Reading a minibinder's interface with HxsD

The starting design is a helical minibinder of 93 residues, modelled with its third, fourth and fifth helices against a mostly helical face of HxsD, a His-Xaa-Ser system protein from Verrucomicrobiota. Every structure and outcome here is a prediction, with no binding measurement behind it.

Target sequence: MLSKFSIDYIVQPQHNVRVFTHYTDDPVEVEDFLMHLLVSRTRIVAIRHDSVALTGHQFDKLLKNAAERIASTLLRESLSLDAELVKLRFGFAA

Starting binder: SPKRAYRKGMRLLRRYKREHGISRRAERKIERVLEIFYGKSDSEILRIIKPKKYKGKESKLMALVFFLLVSLRKGDEDAAADLLEAAVKLAEQ

Folding the sequences together gives this model.
């Protein structure tokens, strides 16, 4: 059975060219994994939905959502703001 | 306008430095990200964040500064001030 989503990435791309693939059926987990990749030394190579590469617009949207979750976490931890305040004040998606 | 948001971001950073103090190193980190993003569209900035050869702390700072600029474009100075404060705290680490 093929997973709904796959994410191809390289770890420490200044030293490696090997591509790893993360599979998931859960679109929320896609954003969680992208969060992890964005805060690590990685290069995101491709994201696929049902084996079709996301368009640039779809990809940018997922990156923005992951960046929003990174920013939300930092705002909550650094400024002791609750999750609902961050969502309302900054217009972030859940 | 992206260039106006950059100027507002620099002004807000200077005000923060004046009112609260910032180490020169942290100030330079935030200024560098503002300069990298200068004049760029949201799509262009997201593409800079995406193809990462940077440490995760740098990615976190870039995310905060991106939304700082978005908030300034919207005229949401309270959100911008919070995003700058979080960025300074991260940069001081």
């Amino acid at each position: 059975m093929l997973s709904k989503f796959s994410i191809d990435y390289i770890v420490q791309p200044q030293h490696n060219v090997r591509v790893f693939t993360h599979y998931t059926d859960d679109p929320v987990e896609v954003e969680d994994f992208l969060m992890h990749l964005l805060v690590s030394r990685t290069r995101i190579v491709a994201i696929r939905h049902d084996s079709v590469a996301l368009t640039g617009h779809q990809f940018d949207k997922l990156l923005k959502n992951a960046a929003e979750r990174i920013a939300s976490t930092l705002l909550r931890e650094s400024l002791s703001l609750d999750a609902e305040l961050v969502k309302l004040r900054f217009g972030f998606a859940a | 306008s992206p260039k106006r948001a950059y100027r507002k971001g620099m002004r807000l950073l200077r005000r923060y430095k004046r009112e609260h103090g910032i180490s020169r190193r942290a100030e330079r980190k935030i200024e560098r990200v503002l300069e990298i993003f200068y004049g760029k569209s949201d799509s262009e900035i997201l593409r800079i964040i995406k193809p990462k050869k940077y440490k995760g702390k740098e990615s976190k700072l870039m995310a905060l500064v991106f939304f700082l600029l978005v908030s300034l474009r919207k005229g949401d100075e309270d959100a911008a001030a919070d995003l700058l404060e979080a960025a300074v705290k991260l940069a001081e680490q």

On binder helix 3, Ser43 and Arg47 engage target Asp60. Helix 4 lays Leu64 and Phe67 around target Ala71, and helix 5 covers target Leu75, Leu79 and Phe90. Each step changes the baseline, the best binder so far, which is initially this design.

Q: Binder Asp76, in a loop, only grazes target Arg89. What does Asp76Ala do?

A: It comes out far behind in the prediction, with no reliable placement on the target. So faint a contact does not explain this, though aspartate may support the loop's shape.

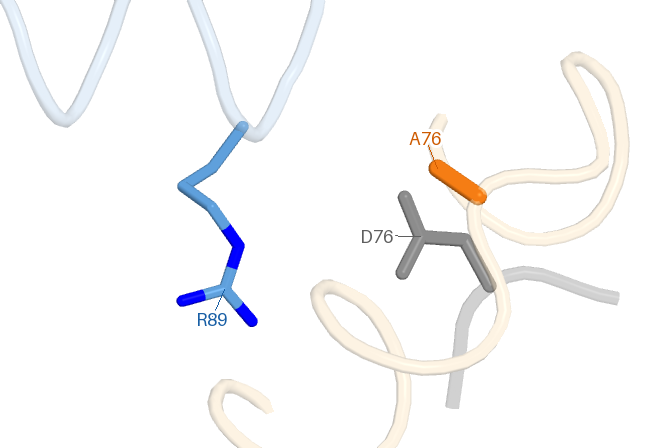
Asp76Ala beside target Arg89, with the old side chain gray, the new one orange and target residues blue. Dashes in these pictures mark polar contacts in a single prediction; the text follows the consensus of the predictions, so the two can differ.

Q: Binder Leu46, on helix 3, rests against target Asp60, Leu63 and Lys64. How does Leu46Phe fare?

A: The predicted effect is strongly negative, and the binding arrangement becomes uncertain. A rigid ring may be too bulky for the space leucine fills.

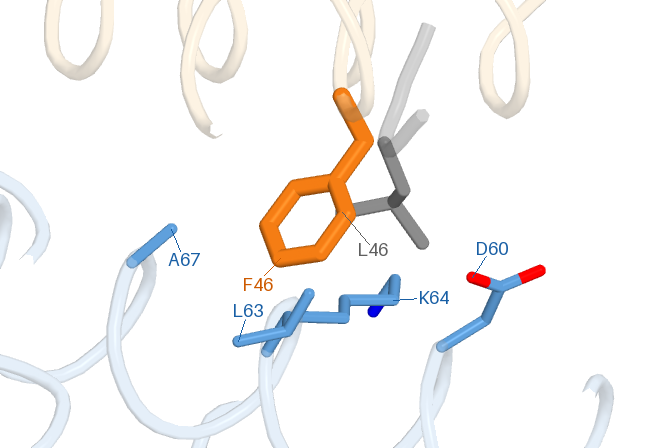
Leu46Phe with target Asp60, Leu63, Lys64 and Ala67.

Q: Binder Lys55, in a loop, lies against target Arg41, bringing two positive charges together. What about Lys55Tyr?

A: This replacement is expected to hurt, and no dependable complex emerges. Any relief of repulsion is perhaps outweighed by the cost of fitting in a ring.

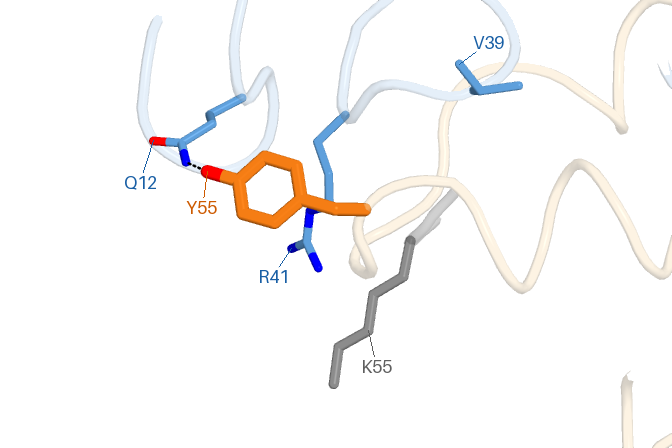
Lys55Tyr with target Gln12, Val39 and Arg41.

Q: Binder Lys89, on helix 5, touches target Ser78 and Leu79 and hydrogen bonds to the Ser78 backbone. What follows from Lys89Ser?

A: The variant falls far behind in the prediction, its position unresolved. Serine is probably too short to cover this part of the target.

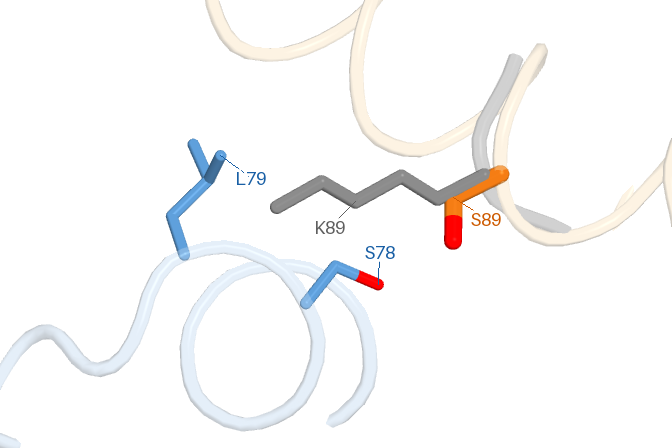
Lys89Ser with target Ser78 and Leu79.

Q: Binder Leu64, on helix 4, nestles against target Ala71 and Leu74. What happens with the larger side chain of Leu64Phe?

A: It is expected to hurt badly, leaving no trustworthy docking. Phenylalanine is hydrophobic too, but may crowd the target helix.

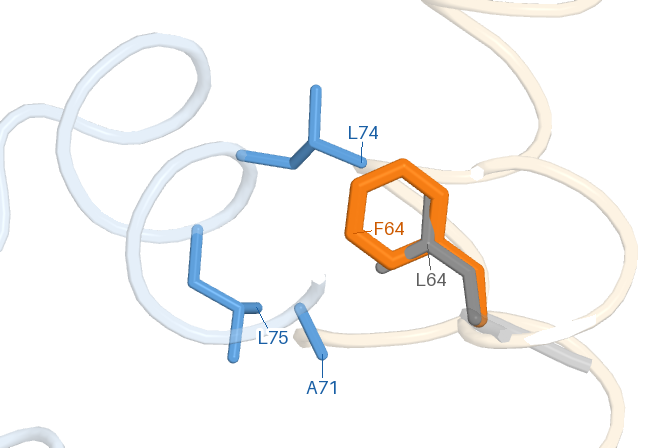
Leu64Phe laid onto the earlier design's pose, with target Ala71, Leu74 and Leu75.

Q: And the smaller side chain of Leu64Val, facing the same target residues?

A: Again the predicted effect is strongly negative and the placement uncertain. Valine reaches less far and suits helices less well. Together, the two replacements suggest that leucine's size and shape both matter.

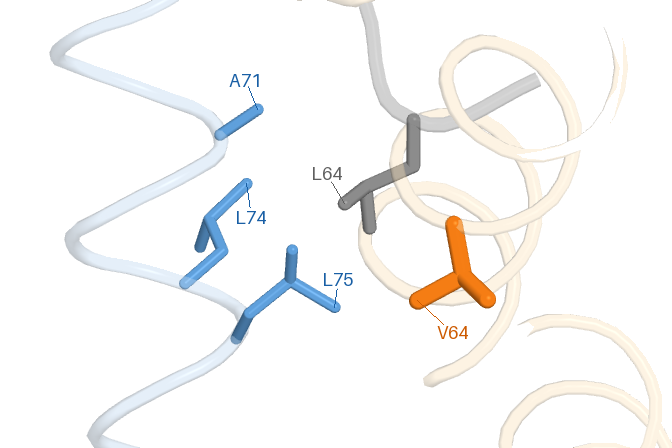
Leu64Val with target Ala71, Leu74 and Leu75.

Q: Binder Gly56, on helix 4, just brushes target Val39 and Ser40. How does Gly56Ser compare?

A: It comes out behind in the prediction, without a well-defined complex. This position may need glycine's small size or backbone freedom.

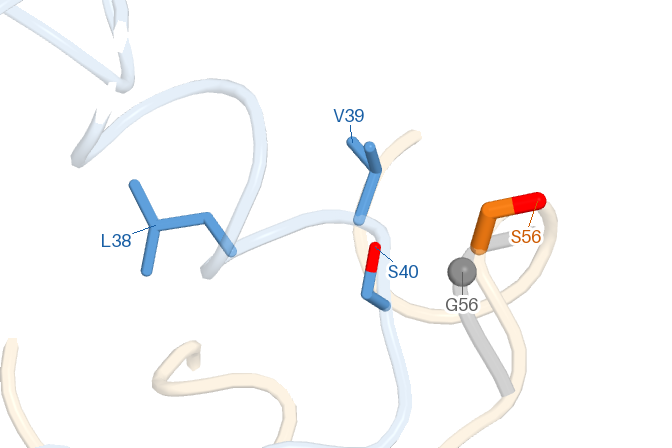
Gly56Ser with target Leu38, Val39 and Ser40.

Q: Binder Leu83, on helix 5, meets target Leu75 and Phe90. What does Leu83Tyr bring?

A: A large negative predicted effect, and no reliable fit. This oily patch probably has little room for a ring tipped with a polar hydroxyl. The starting design remains the baseline.

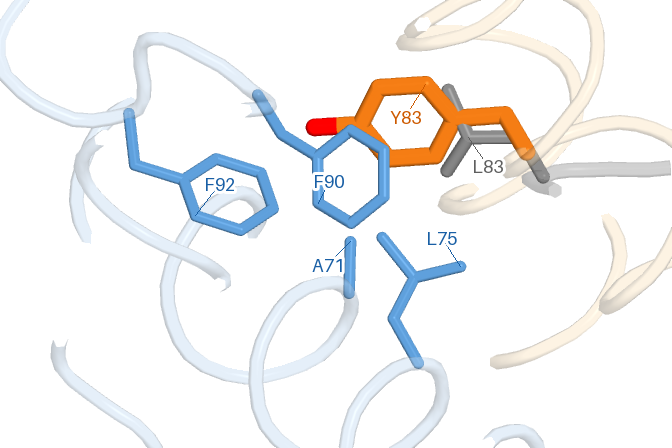
Leu83Tyr with target Ala71, Leu75, Phe90 and Phe92.

Q: Binder Lys52, in a loop, makes glancing contact with target Pro13, Thr42 and Arg43. What does Lys52Gly do?

A: It comes out ahead in the prediction and becomes the baseline. The Gly52 backbone hydrogen bonds to target Gln14 and to the backbone of target Thr42, while binder Ser59 gains contact with target Val39. Glycine likely lets the loop bend toward the target strand.

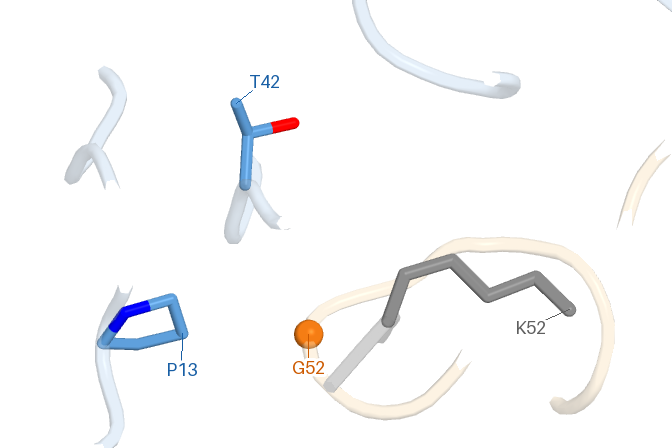
Lys52Gly with target Pro13 and Thr42.

Q: Binder Glu85, on helix 5, leans on target Leu79. What if Glu85Lys reverses its charge?

A: The predicted effect is negative, so glutamate stays. Lysine keeps the contact, but binder Gly52 loses its bond to target Gln14. The local packing offers no explanation, though extra positive charge may be unfavorable on an already basic binder.

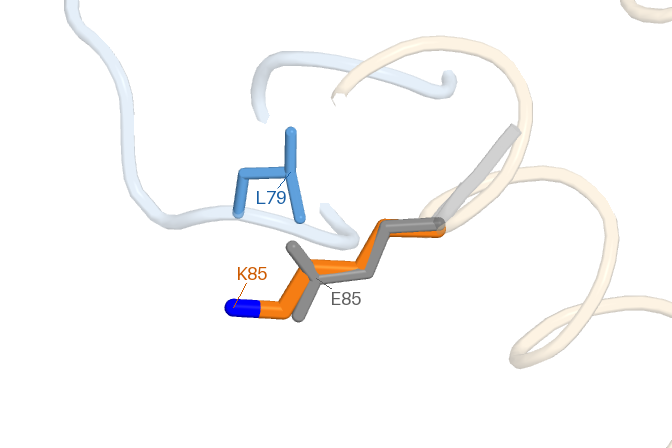
Glu85Lys with target Leu79.

Q: Binder Ile49, on helix 3, scarcely reaches target Leu38. How does Ile49Glu fare?

A: It is expected to help, and joins the baseline. Glutamate's contact is just as faint, and binder Ser59 and Lys89 lose their packing against target Val39 and Leu79, respectively. The contacts do not account for the gain; a polar residue may simply suit this peripheral spot.

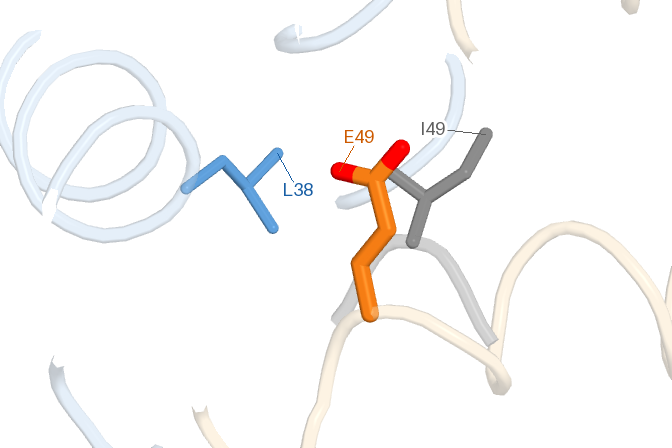
Ile49Glu with target Leu38.

Q: Binder Leu46 now touches target Leu63 and Lys64. On helix 5, binder Asp82 meets target Leu79 and Phe90 and forms a salt bridge with target Arg89, while binder Leu83 covers target Leu75 and Phe90. What do Leu46Phe, Asp82Met and Leu83Met do together?

A: They land far behind in the prediction, with no dependable placement. Methionine cannot form the salt bridge, and Leu46Phe is unfavorable alone in the starting design, but this step cannot divide the blame.

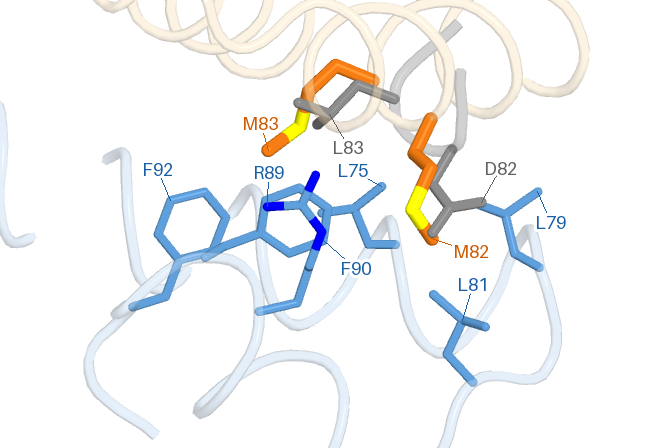
Asp82Met and Leu83Met with target Leu75, Leu79, Arg89 and Phe90.

Q: In the current baseline, binder Gly56 shares a backbone hydrogen bond with target Val39. What does Gly56Ser do in this setting?

A: Here it is expected to hurt greatly. Serine presses against target Val39 without that bond. Binder Arg47 and Ser59 gain packing, but binder Lys60 leaves target Ile70. Both tests suggest that even a small side chain disturbs this close approach.

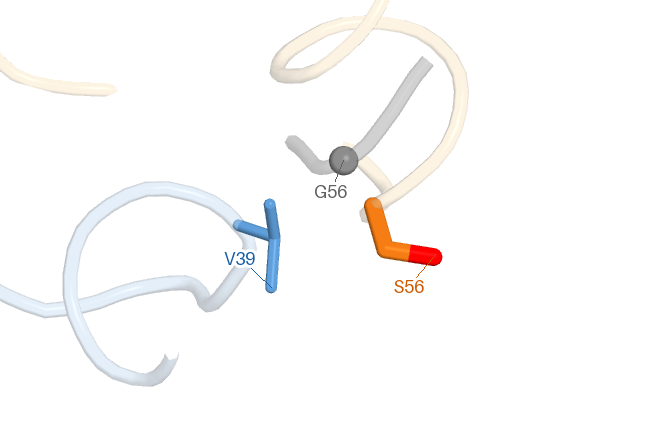
Gly56Ser with target Val39.

Q: Binder Lys50, on helix 3, touches target Phe59 and bonds backbone to backbone with target Ile44. What comes of Lys50Ala?

A: The predicted effect is positive, and alanine is carried forward. The backbone bond survives while the contact with target Phe59 goes. A compact, helix-friendly side chain may suit these hydrophobic surroundings better than a long charged one.

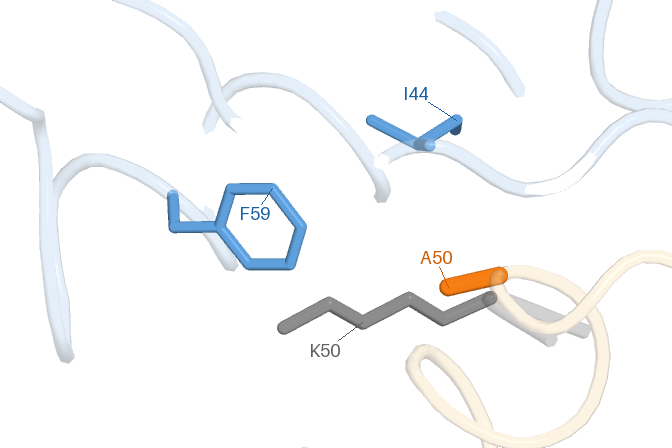
Lys50Ala with target Ile44 and Phe59.

Q: Binder Ala63, on helix 4, sits against target Ile70. How does Ala63Val compare?

A: Valine comes out behind in the prediction and is dropped. It additionally reaches target Ala67 and Ala71, and binder Glu49 gains a salt bridge with target Arg43. However, binder Ala50 loses its bond to target Ile44, and binder Lys60 leaves target Ile70. The extra bulk may shift neighboring parts of the interface.

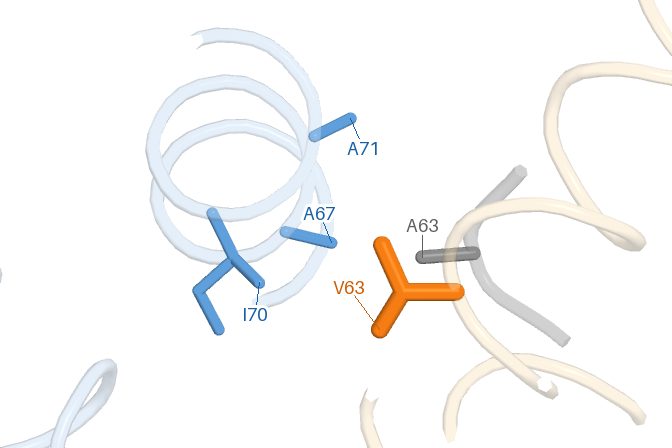
Ala63Val with target Ala67, Ile70 and Ala71.

Q: Binder Pro51 on helix 3 and Asp78 on helix 5 make backbone hydrogen bonds to target Arg43 and Arg89, respectively, and binder Lys55 still adjoins target Arg41. What about Pro51Ser, Lys55Ser and Asp78Glu together?

A: The combination is expected to help and becomes the baseline. Ser51 loses the bond, Ser55 only skims target Arg41, and Glu78 keeps its bond while adding a salt bridge to target Arg89. Binder Ala50 settles against target Ile44 and Leu63, and binder Arg47 trades a bond to target Gly56 for contact with target Phe59. Better charge matching is a plausible reason, but no replacement is isolated.

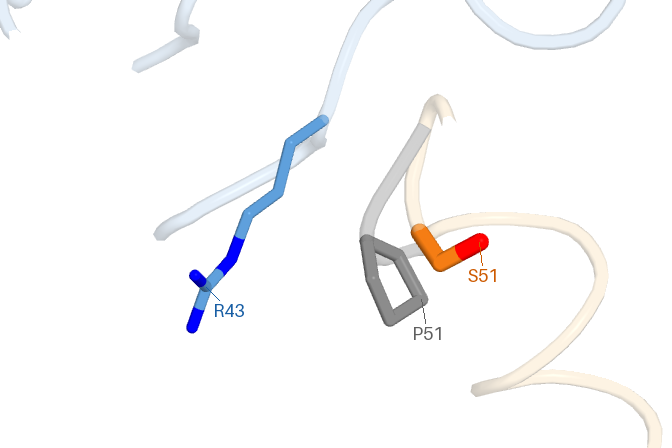
Pro51Ser with target Arg43.

Q: Binder Glu49 lightly touches target Leu38 and Ala67. What happens when Glu49Ile restores the original residue?

A: The predicted effect is strongly negative, so glutamate remains. The binder sits differently, with Ile49 against target Ala71. A hydrophobic residue here may encourage a competing arrangement, which fits the earlier preference for glutamate.

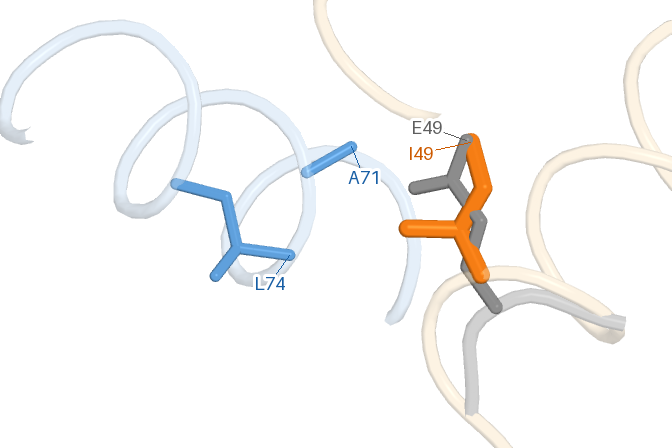
Glu49Ile with target Ala71 and Leu74, the old binder laid onto the new pose.

Q: Binder Ser51 grazes target Pro13, Thr42 and Arg43, binder Glu85 meets target Leu79, and binder Lys89 touches and bonds to target Ser78. What do Ser51Ala, Glu85Gln and Lys89Leu do together?

A: They come out about level in the prediction, and the baseline stands. Packing persists, although Leu89 lacks the hydrogen bond and binder Lys53 loses its backbone bond to target Arg41. Set beside Lys89Ser, this suggests that reach matters more than the bond at position 89, though the replacements could offset one another.

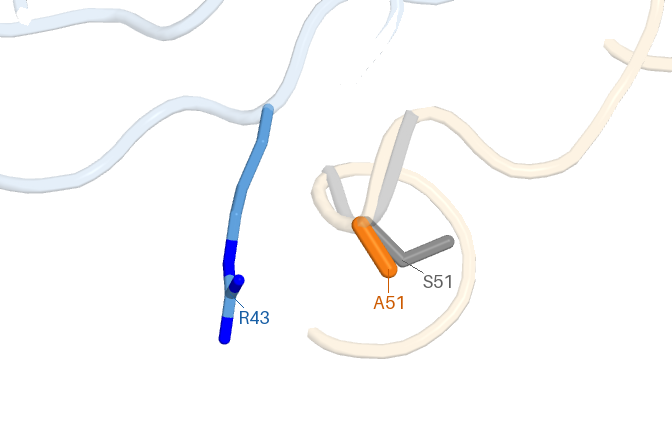
Ser51Ala with target Arg43.

The best design overall carries Ile49Glu, Lys50Ala, Pro51Ser, Lys52Gly, Lys55Ser and Asp78Glu. It comes out far ahead of the start in the prediction, with a confidently modelled interface.

Final binder: SPKRAYRKGMRLLRRYKREHGISRRAERKIERVLEIFYGKSDSEILRIEASGKYSGKESKLMALVFFLLVSLRKGDEEAAADLLEAAVKLAEQ

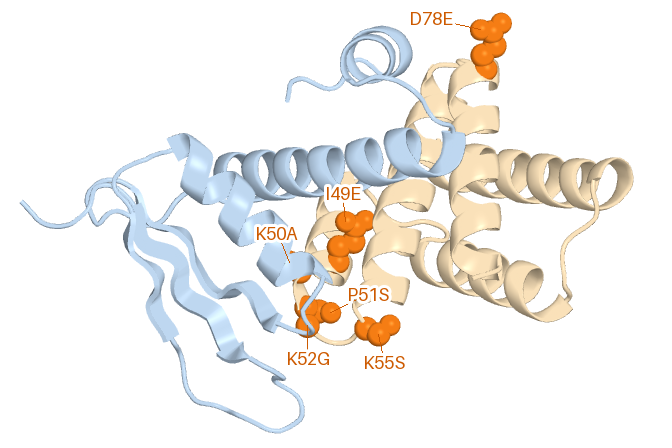
The whole final complex, with the target pale blue, the binder pale orange and side chains that differ from the start as orange spheres.

The predictions favor a closely fitted hydrophobic center, with binder Leu46 against target Leu63, binder Leu64 against target Ala71 and Leu74, and binder Leu83 against target Leu75 and Phe90. Binder Phe67 also packs broadly, though no step tests it. Around this center, binder Ser43 and Arg47 pair with target Asp60, and the binder's acidic Glu78 and Asp82 with target Arg89.

Near the target strand, the predictions favor small binder residues that appear to let the backbones approach: Ala50, Gly52 and Gly56. They also prefer glutamate at binder positions 49 and 85 to isoleucine and lysine, respectively, along with aspartate at 76 and a side chain longer than serine at 89. They disfavor aromatic rings at binder positions 46, 55, 64 and 83, and valine at 63 or 64.